The target is a DOMON-like domain-containing protein from Pseudomonadota.

Target sequence: MRRALTRHPTTPCPAVETIEVEAGRTSRGGLALRYRLRGVLADLIVPGPAVPARMDGLWEHTCFEAFVSFGGDGYLEFNVAPSGRWAAYRFEGYRKGMAPFETDPPRIEVEAGASQLDVRVDLALPEAGPVRLGLTAVIEAADGGLSYWALAHPPGPPDFHRAETRVLAL

Starting nanobody, numbered sequentially along the chain: QVQLQESGGGLVQPGGSLRLSCAASGFIYRNDWLSWVRQAPGEGREWVSSIQVRYGNTYYADSVKGRFTIARDNVKNTLYLLMDSLKSDDTAVYYCARISPNGSDESWGQGTQVTVSS

Here is the predicted structure of the unmutated complex.
């Protein structure tokens, strides 16, 4: 399945032409995600390679994200930076009960060029069955301004935690 | 940690005006959004207006465009909502909020009641 992310109209980012996403299942029932950004990477701040590790606060910089619901009020948030750093959190409901989510480290592959950033991620999920999936990106421009990209934006400022962003069924 | 306190609500006749204030204490990041959100009795929360801290861009729900104005005083760290041409449909508790787009952080005031009654 292939879709484009929509930039929140209040957060301009002329350096990015498109962000395309692909989502599917791994053979083990997890998620296989791909984020492809096309644009002028020299006008962006893209974290360079680092030792893979869990790290908080990745959303303050260029970061690709997945929000996963299994049908209740709770959801998971996965953050993946182009550096190979990642985080996972669980929530009991909209922005409630946040805690680190214990999970196997995702497999992350990153290719970057002058005009394309390609991030592939395999995520483990804690249970089988259908999910609602929201795919998002935070893109940091050279001036430090952030733009917010998602499959859908409810009315109002950018807010990736809203259930209305989780428009994909898998 | 940001704390938010609203004031300026009250009873007003249709066609009247009010100015809401939201005093903020604590740190607000340049990439944050400050918002007014309202909740009428028996309804969910409805976004009203937002201002982007970094660029000062303002945005309004269709139901309030042309009647409400959001503004921020950076020196006083205060957010305002100037409400003109008020209608009975504007009756609600109005909340000031700081919501991080993709972090878990959110800060909400306790709300101020606006009642528009003929």
């Amino acid at each position: 399945m292939r879709r484009a992310l929509t930039r929140h109209p209040t957060t301009p980012c002329p350096a990015v032409e498109t962000i395309e996403v692909e989502a599917g299942r791994t053979s083990r029932g997890g998620l296989a995600l791909r984020y492809r950004l096309r644009g002028v990477l020299a006008d962006l701040i893209v974290p360079g390679p680092a030792v893979p590790a869990r790290m908080d606060g990745l959303w303050e910089h260029t970061c690709f994200e997945a929000f996963v619901s299994f049908g209740g009020d709770g959801y998971l948030e996965f953050n993946v930076a182009p550096s190979g750093r990642w985080a996972a959190y669980r929530f009991e409901g909209y922005r409630k009960g946040m805690a680190p989510f214990e999970t196997d480290p995702p497999r992350i592959e990153v290719e970057a060029g002058a005009s394309q950033l390609d991030v592939r991620v395999d995520l483990a999920l804690p249970e089988a069955g259908p999910v609602r999936l929201g795919l998002t990106a935070v893109i940091e421009a050279a001036d430090g301004g952030l733009s917010y990209w998602a499959l859908a934006h409810p009315p109002g400022p950018p807010d990736f935690h809203r259930a209305e962003t989780r428009v994909l069924a898998l | 940690q940001v704390q938010l306190q609203e004031s300026g609500g009250g009873l007003v006749q249709p066609g009247g005006s009010l100015r809401l204030s939201c005093a903020a204490s604590g740190f607000i990041y340049r990439n944050d959004w400050l918002s007014w959100v309202r909740q009428a009795p028996g309804e969910g929360r409805e976004w009203v207006s937002s201002i982007q801290v970094r660029y000062g861009n303002t945005y309004y729900a269709d139901s309030v465009k042309g009647r409400f104005t959001i503004a921020r005083d950076n020196v006083k760290n205060t957010l305002y909502l100037l409400m003109d041409s008020l209608k009975s449909d504007d009756t609600a508790v109005y909340y000031c909020a700081r919501i991080s787009p993709n972090g878990s952080d959110e800060s909400w005031g306790q709300g101020t009641q606006v009642t528009v009654s003929s």

All structures and changes in binding described here were computed, and none was checked by experiment.

The first mutant, S104→I + D105→Y in CDR3, ranked far worse than the starting nanobody. S104 had rested against the target's F91 and M98, while D105 had only grazed target R95. Two bulkier side chains may have crowded this edge of the loop, but the mutant could not be placed reliably enough to tell.

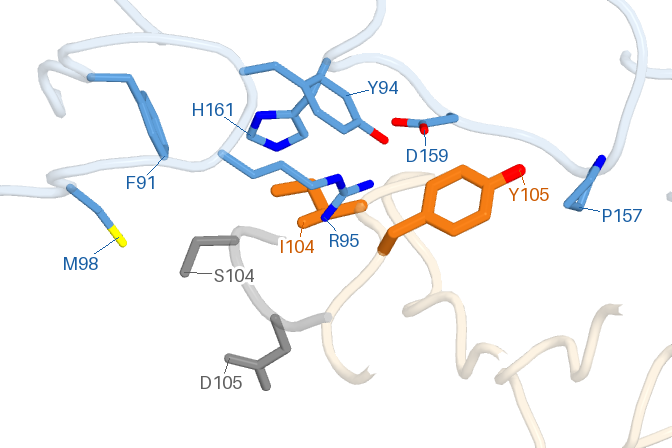
S104→I + D105→Y is overlaid on the earlier pose near target F91, R95 and M98, with old side chains gray, new ones orange and target residues blue. These views use one predicted model apiece and draw its polar contacts as dashes; the text follows the consensus of the predictions, so the two can differ.

W33→L + P101→W was strongly disfavored by the calculation. In CDR1, W33 had covered target T10, T11, P157 and P158. In CDR3, P101 had nestled against target Y148 and P158 and shared a backbone hydrogen bond with F160. No dependable structure emerged, and either losing the aromatic ring at 33 or enlarging the compact proline could have spoiled the fit.

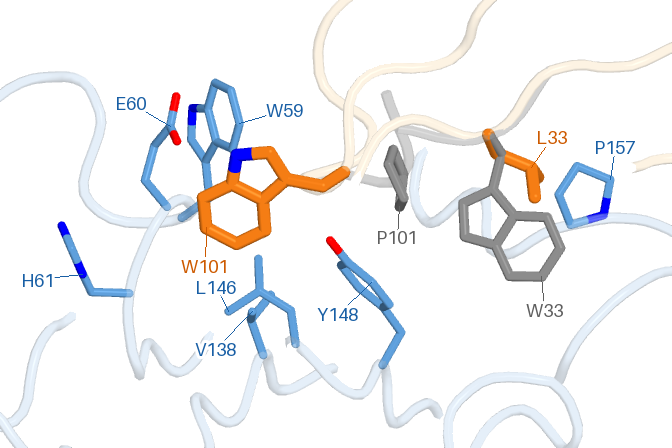
W33→L + P101→W is overlaid on the earlier pose near target W59, Y148 and P157.

R54→L + P101→N came out far behind in the prediction, with no trustworthy binding mode. R54, in CDR2, had hydrogen-bonded to the backbone of target D143, which a leucine side chain cannot do. Asparagine at 101 lacked the ring that stiffens a loop, and this second setback involving P101 hinted that the proline mattered.

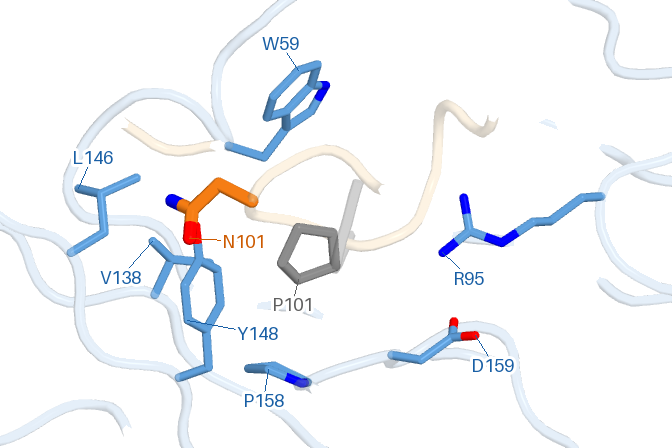
P101→N is overlaid on the earlier pose beside target Y148 and P158.

W33→D + S50→L was predicted to weaken binding greatly. Both W33 and the CDR2 residue S50 had leaned on target P157. The new contacts were uncertain, but a carboxylate is a poor partner for a nonpolar proline ring, and leucine may have been too large for the serine's space.

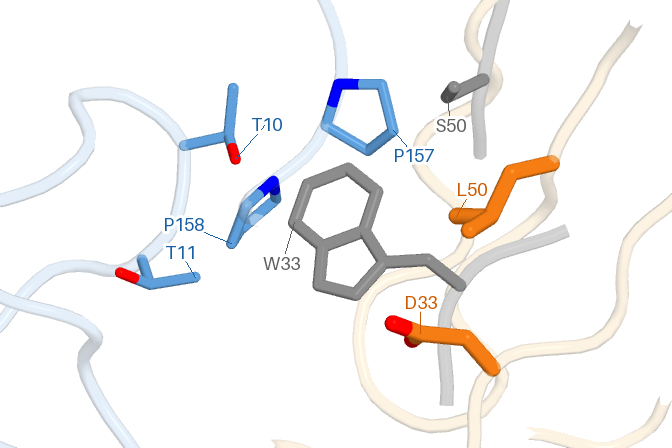
W33→D + S50→L is shown with target T10, T11, P157 and P158.

R54→H + E106→K ranked worse. Histidine shortened a side chain that had reached target D143, G144 and G145. Lysine reversed the charge of a CDR3 residue that had brushed target R95, possibly introducing repulsion. Without a reliable placement, neither explanation could be checked.

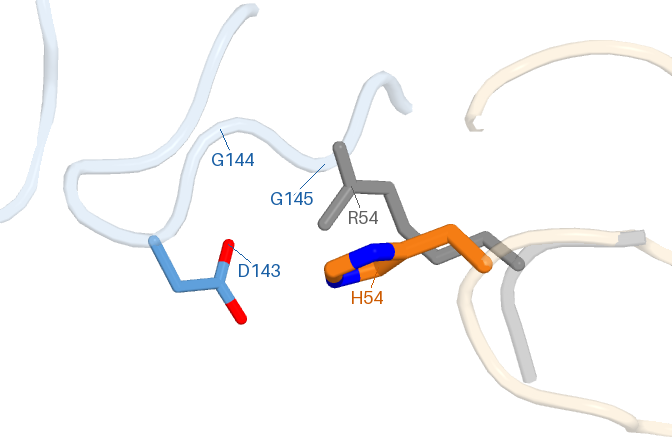
R54→H is shown beside target D143, G144 and G145.

R54→D + S100→N also came out behind the starting design, and its position on the target was unresolved. Aspartate at 54 may have been repelled by target D143. S100, in CDR3, had bonded to target R95 through its backbone, so that contact did not explain any cost of a different side chain.

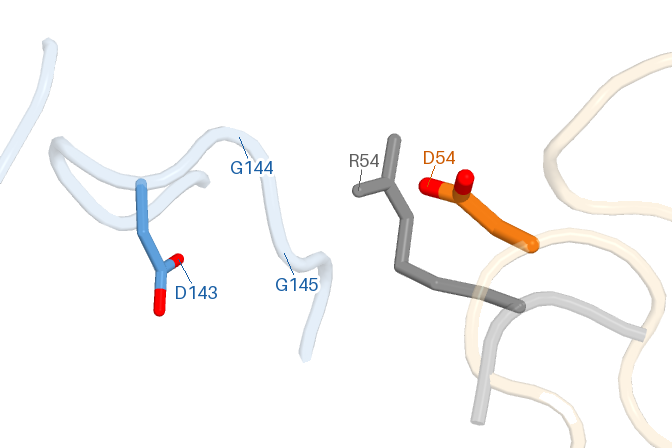
R54→D is shown with the target segment from D143 to G145.

With G103→D + S104→G, the ranking hardly moved, and the starting design was kept. G103 in CDR3 had made backbone hydrogen bonds to target R95 and H161, whereas the aspartate lay against target W59. Glycine at 104 gave up the packing with target F91 and M98. Either gains and losses balanced, or the old contacts were worth little.

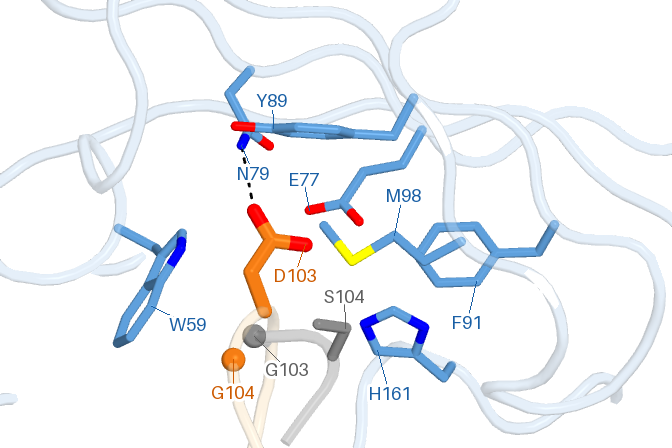
G103→D + S104→G is shown among target W59, F91, M98 and H161.

I28→L + S104→G ranked better and became the best design so far. Residue 28, in CDR1, had no lasting contact in either form, and G104 only skimmed the target. The gains appeared elsewhere: nanobody Y59 and N102 hydrogen-bonded to the backbones of target T10 and W59, respectively, and nanobody I99 met target R95. Glycine may have let CDR3 settle more comfortably, although neither mutation was tested alone.

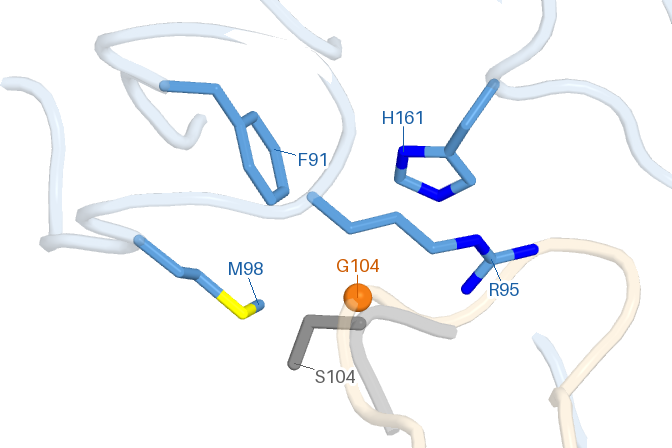
S104→G is shown with target F91, R95, M98 and H161.

Added to that design, G103→L was disfavored by the calculation. The glycine's backbone had lain within bonding distance of target R95 and H161, and the mutant had no clear bound arrangement. Since aspartate had been tolerated here alongside G104, the likely trouble was leucine's hydrophobic bulk, rather than the mere presence of a side chain.

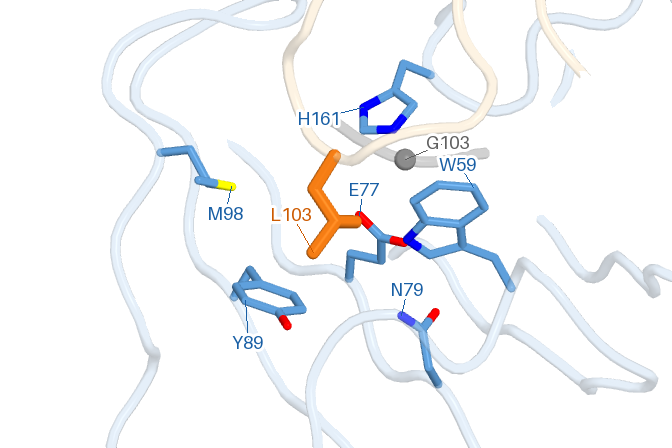
G103→L is shown near target W59, E77 and H161.

N102→F ranked far worse than the best design so far. This CDR3 asparagine had been tucked among target W59, E65, V138 and F160, with hydrogen bonds to E65 and the W59 backbone. A phenylalanine side chain could supply neither bond and was probably too big for the pocket, though its placement remained uncertain.

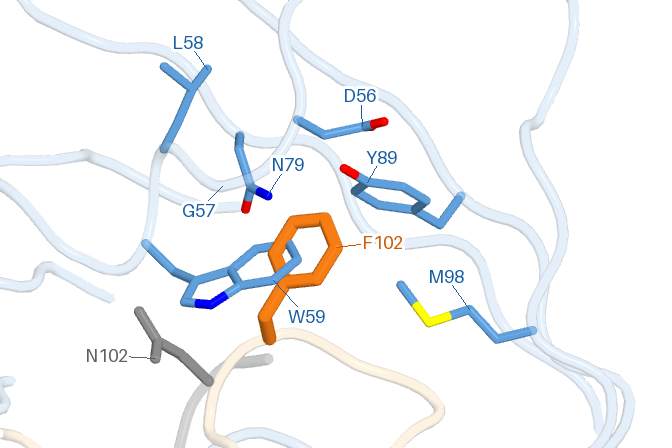
N102→F is overlaid on the earlier pose near target W59, N79 and Y89.

Q52→L + R54→G, both in CDR2, left predicted binding about the same and was not carried forward. Q52 had lightly touched target T10 and L146, and R54 had engaged target D143 to G145, but neither replacement kept a steady contact. Nanobody Y55 picked up a hydrogen bond to the D143 backbone, perhaps standing in for the arginine, which appeared dispensable in this setting.

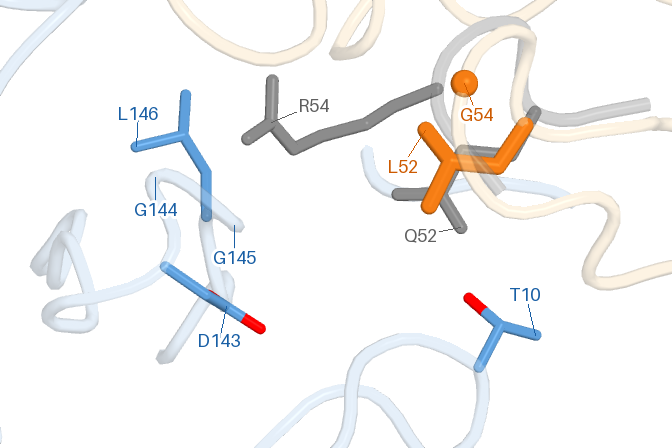
Q52→L + R54→G is shown with target T10, D143 and L146.

S35→V + G103→I fell far behind in the prediction and yielded no credible complex. S35, in CDR1, had made only glancing contact with target P157. Isoleucine at 103 plausibly repeated leucine's problem near target H161, but the valine may have added a penalty of its own.

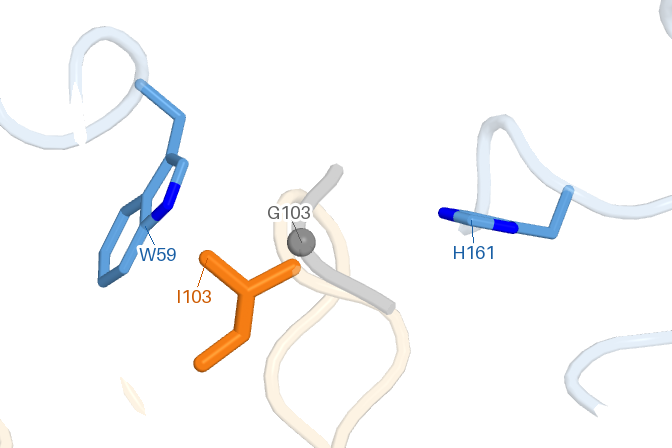
G103→I is shown beside target W59 and H161.

The single mutation N102→S was predicted to strengthen binding and joined I28→L + S104→G in the best design so far. Serine preserved the hydrogen bond to target E65, the backbone bond to H161 and the packing against W59 and F160. It lost contact with target V138 and the bond to the W59 backbone. The contacts alone did not explain the gain, but a smaller polar group may have reached E65 with less strain.

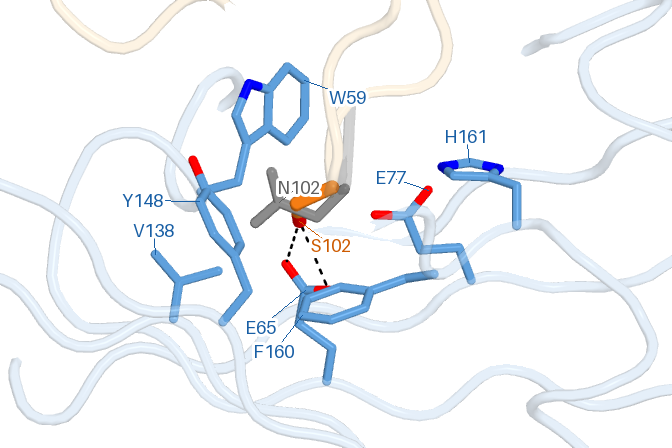
N102→S is shown among target W59, E65, F160 and H161.

W33→F + D105→P came out ahead in the prediction, and both mutations were kept. Phenylalanine stayed against target P157 and P158 but released T10, while proline dropped the faint contact with target R95. Nanobody N57 now lay against T10, Y59 gained a hydrogen bond to it, and Y55 met target P12. Meanwhile, nanobody G103 lost its backbone bonds and R54 left target G144. The smaller ring may have let CDR2 approach T10, or proline may have steadied CDR3.

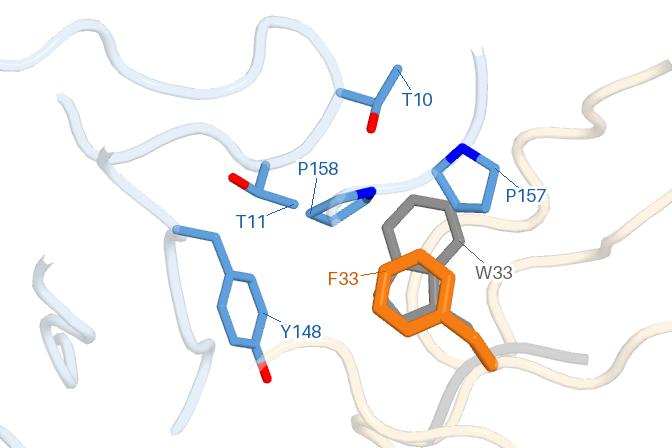
W33→F is shown with target T10, P157 and P158.

F33→W + P105→L ranked far worse than the best design so far. Tryptophan reclaimed target T10, and the recent contacts of nanobody N57 and Y59 with it disappeared, consistent with competition for that spot. L105 merely brushed target R95 and M98. Nanobody G103 regained its backbone bonds, so these were evidently no guarantee of a good ranking. The drop exceeded the preceding gain, suggesting that leucine at 105 carried a cost too.

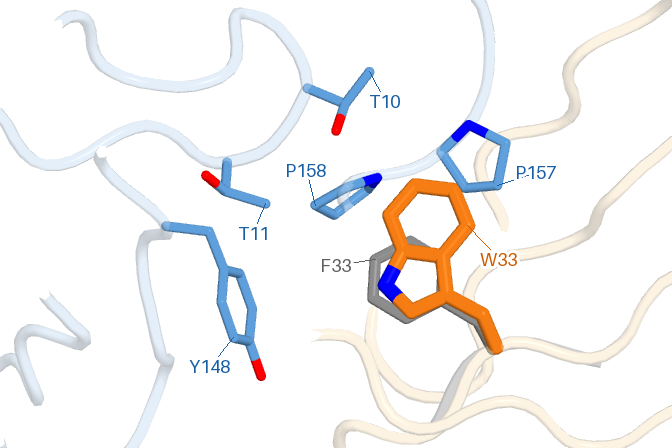
F33→W is shown with target T10, P157 and P158.

The best design overall carried I28→L + W33→F + N102→S + S104→G + D105→P. It ranked far better than the start, and its interface was modelled with confidence.

Final sequence: QVQLQESGGGLVQPGGSLRLSCAASGFLYRNDFLSWVRQAPGEGREWVSSIQVRYGNTYYADSVKGRFTIARDNVKNTLYLLMDSLKSDDTAVYYCARISPSGGPESWGQGTQVTVSS

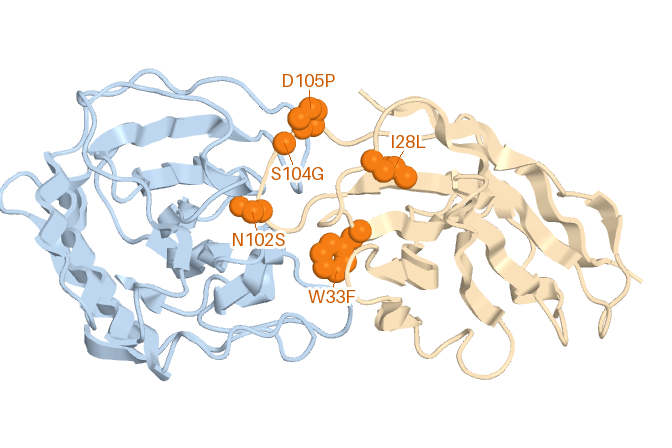
The whole final complex is shown with the target pale blue, the nanobody pale orange and the side chains that differ from the start as orange spheres.

Against this target, the predictions favored a compact CDR3. Nanobody P101 fitted against target Y148 and P158 and paired with the F160 backbone, while a small polar residue at 102 reached target E65 between W59 and F160. Nanobody I99, S100 and E106 held target R95 through packing, a backbone hydrogen bond and a salt bridge. Glycine at 104 and proline at 105 were favored, though each only as part of a pair.

Elsewhere, the predictions favored an aromatic residue at 33, phenylalanine in the best design, over target P157 and P158, with nanobody W47, S50 and Y59 also around P157. Polar nanobody side chains at 52, 57 and 59 bonded to target T10, while N31 and the apparently replaceable R54 engaged the target stretch from D143 to L146. The clearest choices to avoid were large hydrophobic residues at 102 and 103. Replacing P101, putting leucine or aspartate at 33, or adding hydrophobic bulk at 104 and 105 was also disfavored, although that evidence came only from double mutants.